Editing a nanobody against an Ekhidna acyl-CoA thioester hydrolase

The target is an acyl-CoA thioester hydrolase from Ekhidna. The site addressed here is mostly helical, with contributions from a strand and a loop.

Target sequence: MKIFENKITVTKDHLDFNDHVNNLVYMQWALDISREHWLSEINEEINEDYFWMVRSHHVEYEKQAFLGDEIIVKTYVEGYRGPFSNRIVKIFKGEELLVQVKTNWCLIDRETQKLKRVPEEIQILFK

The binder is a nanobody, with recognition loops CDR1, CDR2 and CDR3.

Starting sequence: QVQLVESGGGLVQAGASLRLSCAASGSTYKGGTVIMGWYRQAPGKQRELVAAIDVDLLITNYADSVKGRFTISRDRAKNMVYLQMNSLKPEDTAVYYCNFQASRYGEKEESWGQGTQVTVSS

Computed backbone of the complex, before any changes:
């Protein structure tokens, strides 16, 4: 299980009118790190053949974050089933879990525009 | 800050083709989402999206009025985005603007080119 991570400092642009991080911002962070992890592992051939679409999200908000907080976002692929991939994103302040996101992704073949069983060559990049 | 330079506009007859080019230079967010595209504005009308591309994931979006006639593409090595415009119509007459948008973890950046005139005569 290959873990990818990045750091974020909370700025004013992340906040809602109650001065804590907007719940939609956590989703933006989850999508951004998922994109970065994907792009960090693939080559141009894979990129030209396939793209992912979100099928569903499950989000659990545990604690809030505030201006100036130092955030660590971690992600990994939990597993594959046919054309589907389950990705976990966990968002921390220090050791404190703030938000967990589980996203089910589906792989699309660019040429056919139909669901494509995740090739073994892709699966091995994220183990 | 990203700078955009358009070229390839001109005066053509209906049914002709043109290829617009947009050269991007300068710095942007590394690892973020970068969307480049073309917008157009005819006199007295609002600026409208023509075509856009996610330059890394190669996902494209087209206005309904240009689907099948226009193609957006990019050249990664030259840092160029192109708009191939086929079967041009008088209603395609407009100033065409290159647009650059980048975002990463909530931070955003946008730049516009100066525009290039496309005129399609009957």

Residues are numbered sequentially along each chain, without an antibody numbering scheme. All structures and binding outcomes here are computed predictions, with no measurements behind them.

At the start, CDR1 and CDR2 gather around the target's Arg35, while CDR3 lies near its Asp32 and Glu36. Each mutant is made from the running best, initially the starting design, and compared with it.

Mutant Y105K, in CDR3, has a strongly unfavorable predicted effect on binding. The binder's Tyr105 rests against the target's Asn6, Ile8, Trp29, Asp32, Ile33 and Glu36, with a hydrogen bond to Glu36 and backbone hydrogen bonds to His14 and Asp32. With lysine, the binder cannot be placed reliably. Despite the acidic neighbors, a flexible positive chain seems a poor substitute for a broad ring.

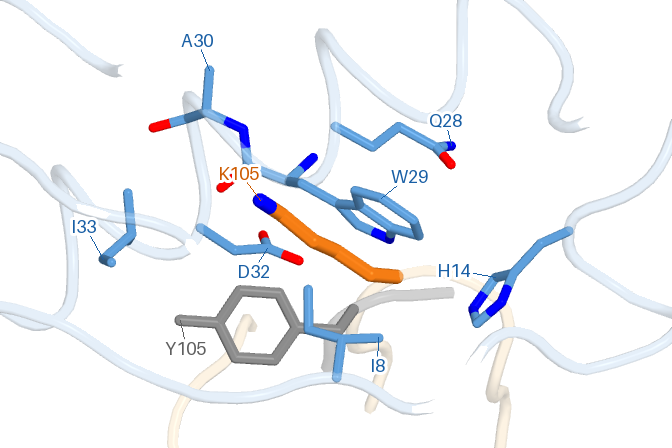
Y105K is laid onto the earlier pose, with the old side chain gray, the new one orange and target residues, including Ile8, Trp29 and Asp32, blue. In every panel, a dashed line is a polar contact in that particular model; the description keeps to bonds found in a majority of the models.

Our model suggests that L58Y, in CDR2, severely hinders recognition of the target. The binder's Leu58 makes a backbone hydrogen bond with the target's Arg110, and the mutant has no dependable pose. Tyrosine could in principle keep that bond, so this contact does not explain the loss.

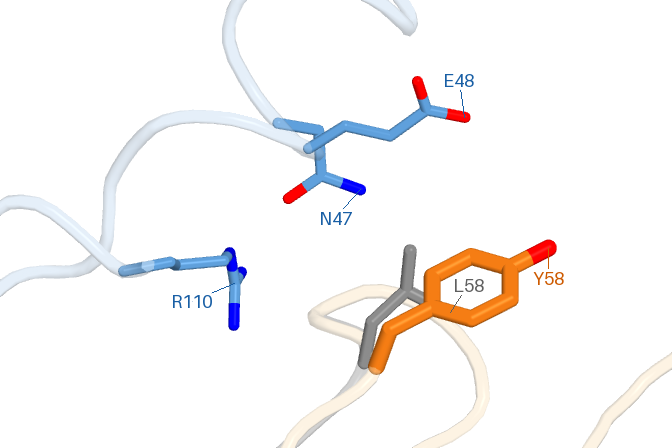
L58Y is laid onto the earlier pose beside the target's Asn47, Glu48 and Arg110.

Carrying Y105N, the binder is predicted to bind far worse than the running best. No convincing complex emerges. Asparagine can form hydrogen bonds, but is probably too small to cover the surface that tyrosine spans.

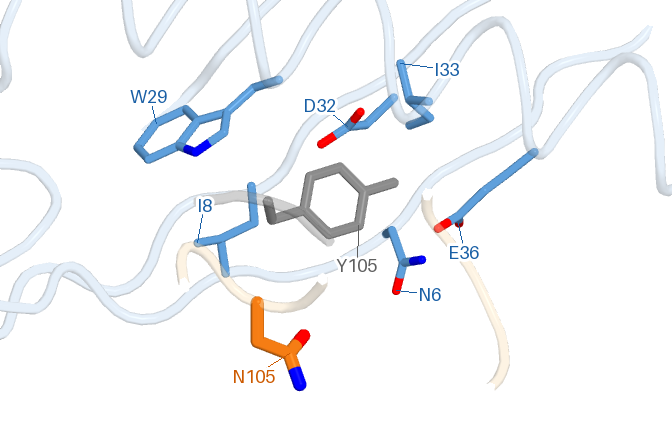
Y105N is laid onto the earlier pose near the target's Ile8, Trp29, Ile33 and Glu36.

Next to the running best, the G106T variant is expected to bind much worse. Gly106 in CDR3 only grazes the target's His14 and Asp32, yet threonine leaves the binder's placement uncertain. Glycine may allow a backbone shape or close approach that a branched side chain prevents.

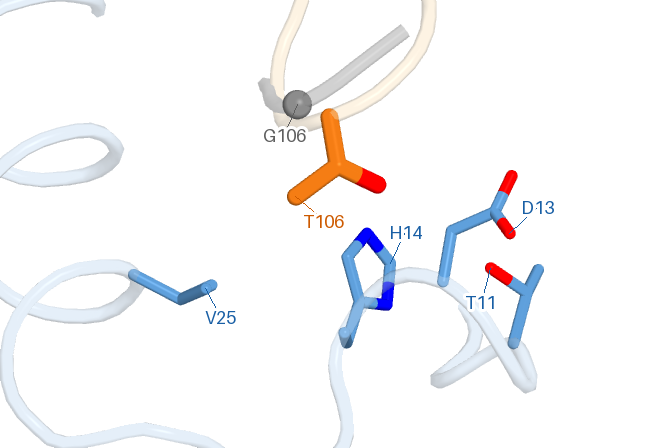
G106T is shown with the target's Thr11, Asp13, His14 and Val25.

Mutant E107G, also in CDR3, has a favorable predicted effect and becomes the running best. The binder's Glu107 just brushes the target's Thr11, and glycine makes no lasting contact. No new bond explains the gain, though removing a negative charge near an acidic surface, or loosening the loop, might help.

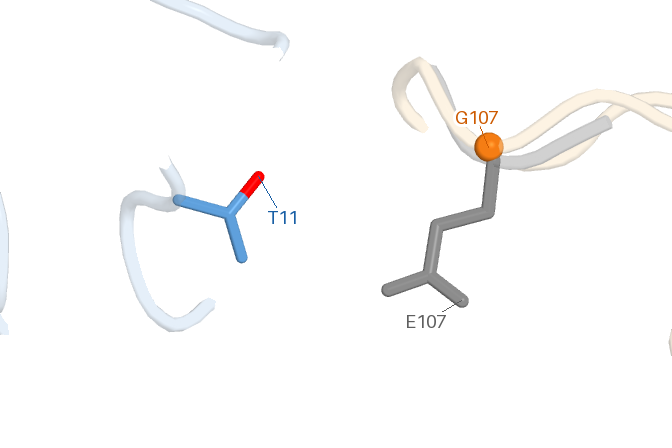
E107G is shown with the target's Thr11.

Our model suggests that D56F, in CDR2, hardly affects recognition, and the edit is not kept. The binder's Asp56 forms a salt bridge with the target's Arg35, packs against Leu39 and has a backbone hydrogen bond with Asn47. Phenylalanine loses only the bridge, while the binder's Gly32 gains backbone hydrogen bonds with the target's Arg35 and Glu36. These changes may cancel.

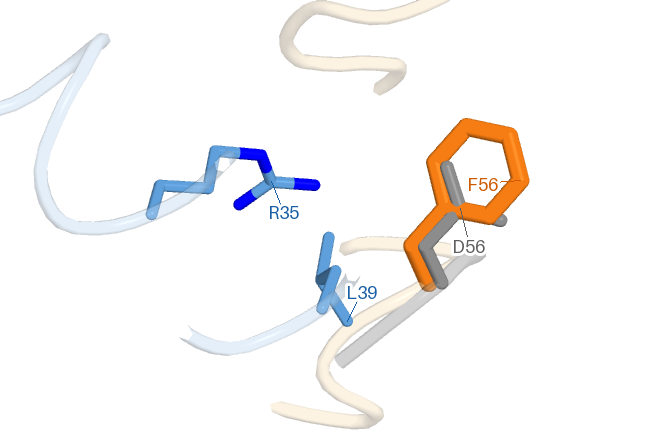
D56F is shown with the target's Arg35 and Leu39.

Carrying L57D in CDR2, the binder is predicted to bind much worse than the running best. Its Leu57 lies against the target's Arg35 and Leu39 and makes a backbone hydrogen bond with Arg110. Aspartate yields no trustworthy pose. Although arginines are nearby, this spot probably calls for nonpolar packing, where burying a charge is costly.

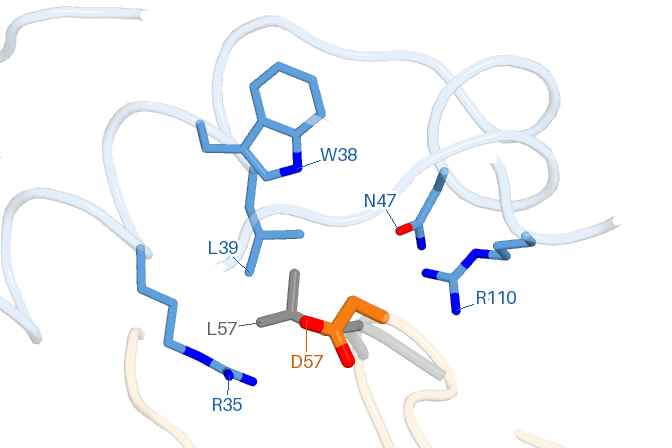
L57D is laid onto the earlier pose near the target's Arg35, Trp38, Leu39 and Arg110.

Next to the running best, the T33R variant is predicted to bind better, and this CDR1 edit is carried forward with E107G. The binder's Thr33 both touches and hydrogen bonds to the target's Arg35. Arginine keeps the packing, loses the bond and brings two positive charges together. The contacts do not readily explain the gain, although arginines can stack when nearby acids offset their repulsion.

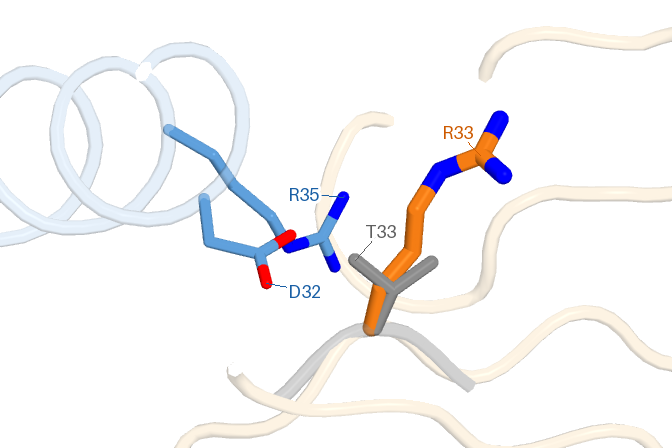
T33R is shown with the target's Asp32 and Arg35.

Mutant Y105Q has a strongly unfavorable computed effect on binding. Glutamine retains contact with the target's Ile8 and the backbone hydrogen bonds with His14 and Asp32. It loses tyrosine's packing against Trp29, Asp32, Ile33 and Glu36, along with the hydrogen bonds tyrosine now makes to Asn6 and Glu36. Holding the backbone in place is apparently not enough.

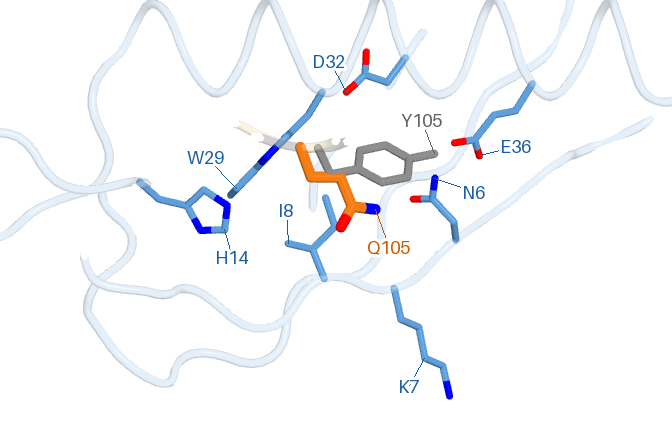
Y105Q is shown with target residues including Asn6, Ile8, Trp29 and Glu36.

Our model suggests that D56G enhances recognition, so it joins the running best. Binder position 56 gives up its bridge to the target's Arg35 and its contact with Leu39, keeping the backbone bond with Asn47. Meanwhile, the binder's Leu58 settles against the target's Asn47 and Glu48, and its framework Arg74 forms a salt bridge with the target's Glu44. Removing the side chain may let the neighboring surface sit closer.

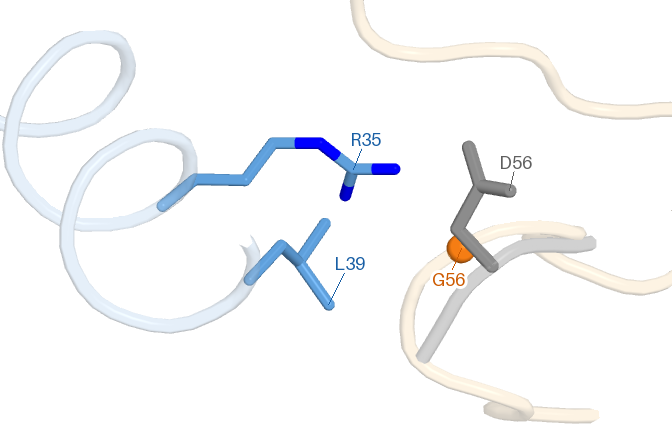
D56G is shown with the target's Arg35 and Leu39.

Carrying G32F in CDR1, the binder is expected to bind much like the running best, which stays unchanged. Its Gly32 only skims the target's Arg35. Phenylalanine gains a backbone hydrogen bond there, but the binder's Asp54 loses its salt bridge to the same arginine, plausibly an even trade.

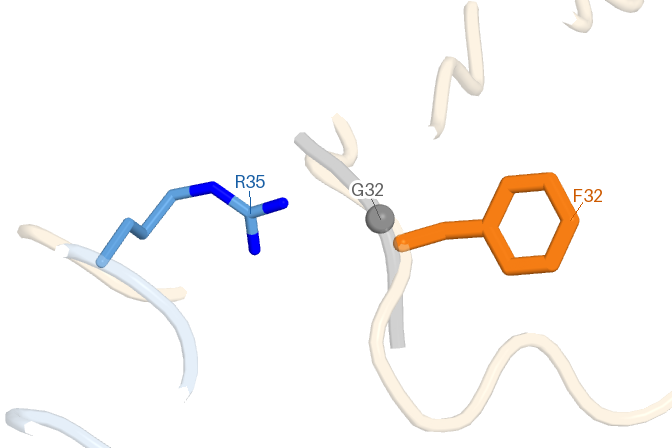
G32F is shown with the target's Arg35.

Next to the running best, the Y105H variant is predicted to bind far worse. Tyrosine's network, now including a backbone hydrogen bond with the target's Trp29, gives way to an uncertain pose. Histidine is aromatic but smaller and more polar, suggesting that a ring alone does not suffice.

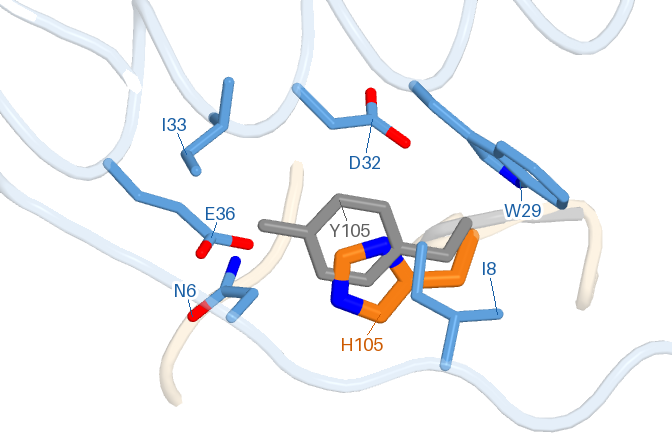
Y105H is shown with target residues including Ile8, Trp29, Ile33 and Glu36.

Mutant G56W has a strongly unfavorable predicted effect on binding. Tryptophan keeps the backbone bond with the target's Asn47 and adds contact with Leu39, but the binder's Leu58 no longer rests against Asn47. Since phenylalanine earlier matches aspartate and glycine improves on it, this position seems to tolerate some bulk, though not this much, and to do best with none.

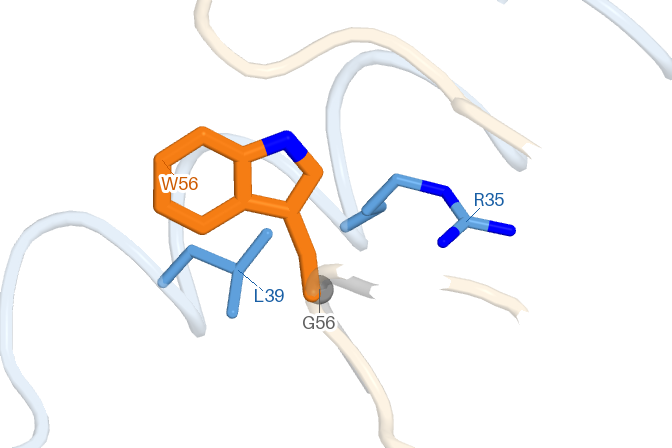
G56W is shown with the target's Arg35 and Leu39.

Our model suggests that E109S, in CDR3, leaves recognition about the same, and it is not kept. Neither glutamate nor serine touches the target consistently here. Removing a negative charge from this loop is therefore not automatically helpful.

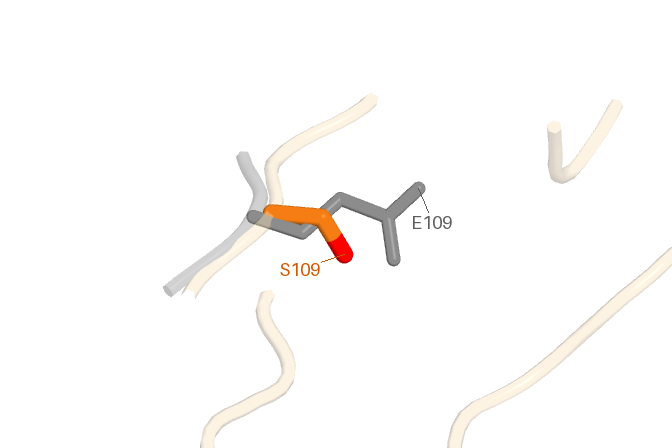
E109S is shown with no target residue close enough to draw.

Carrying R104Y in CDR3, the binder is predicted to bind far worse than the running best. Its Arg104 forms a salt bridge with the target's Glu36, whereas tyrosine hydrogen bonds to Asn6 and Glu36. Neutral hydrogen bonds apparently do not replace the charge pairing here.

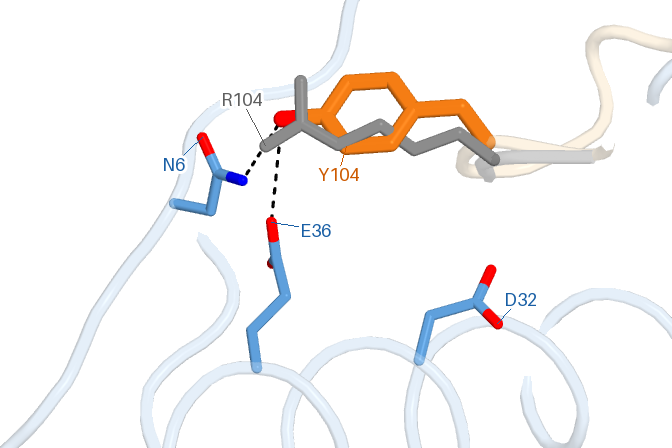
R104Y is shown with the target's Asn6, Asp32 and Glu36.

Next to the running best, the D54S variant is expected to bind much worse. Asp54 in CDR2 forms a salt bridge with the target's Arg35, and with serine no reliable complex is found. With the binder's Asp56 gone and its Arg33 close by, this negative charge may be needed to balance the arginines.

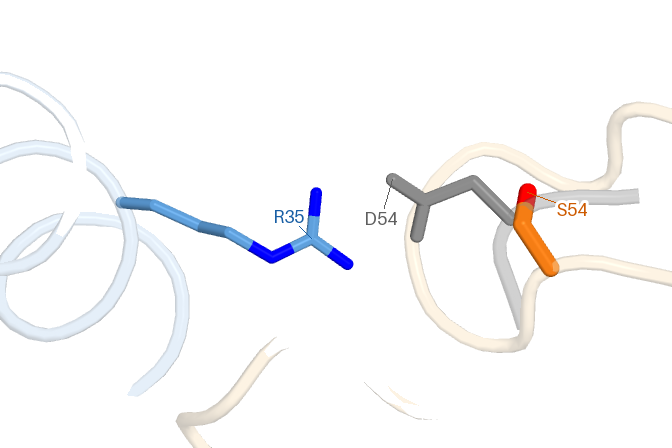
D54S is shown with the target's Arg35.

The overall best design carries T33R, D56G and E107G. It is predicted to bind far better than the start, with moderate confidence in the modelled interface.

Final sequence: QVQLVESGGGLVQAGASLRLSCAASGSTYKGGRVIMGWYRQAPGKQRELVAAIDVGLLITNYADSVKGRFTISRDRAKNMVYLQMNSLKPEDTAVYYCNFQASRYGGKEESWGQGTQVTVSS

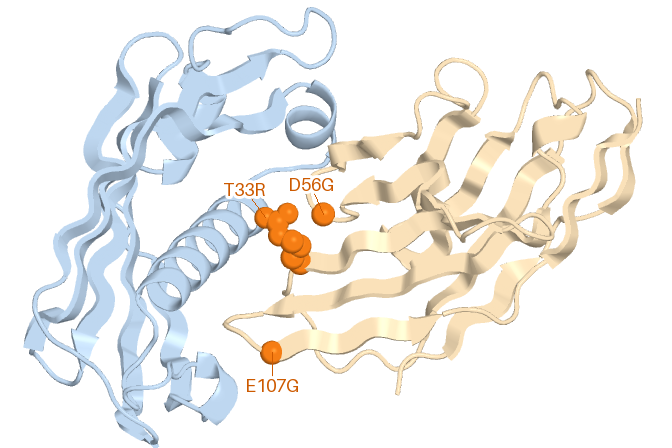
The final complex shows the target in pale blue and the binder in pale orange, with side chains that differ from the start as orange spheres.

Against this target, the predictions favor two main anchors. In CDR3, Tyr105 supplies a large ring and a hydroxyl to the patch around the target's Ile8, Trp29 and Glu36, while the binder's Arg104 supplies a positive partner for Glu36. In CDR2, Asp54 supplies a negative partner for the target's Arg35, and the binder's nonpolar Leu57 covers Arg35 and Leu39. In support, the binder's Leu58 lies against the target's Asn47 and Glu48, and its framework Arg74 and Arg76 pair with the target's Glu44, although no edit tests those two arginines.

Around these anchors, the predictions favor arginine at binder position 33 and glycine at 56, 106 and 107. They disfavor smaller polar or charged replacements for Tyr105, loss of charge at 54 or 104, aspartate at 57, and the added bulk of tryptophan at 56, tyrosine at 58 or threonine at 106.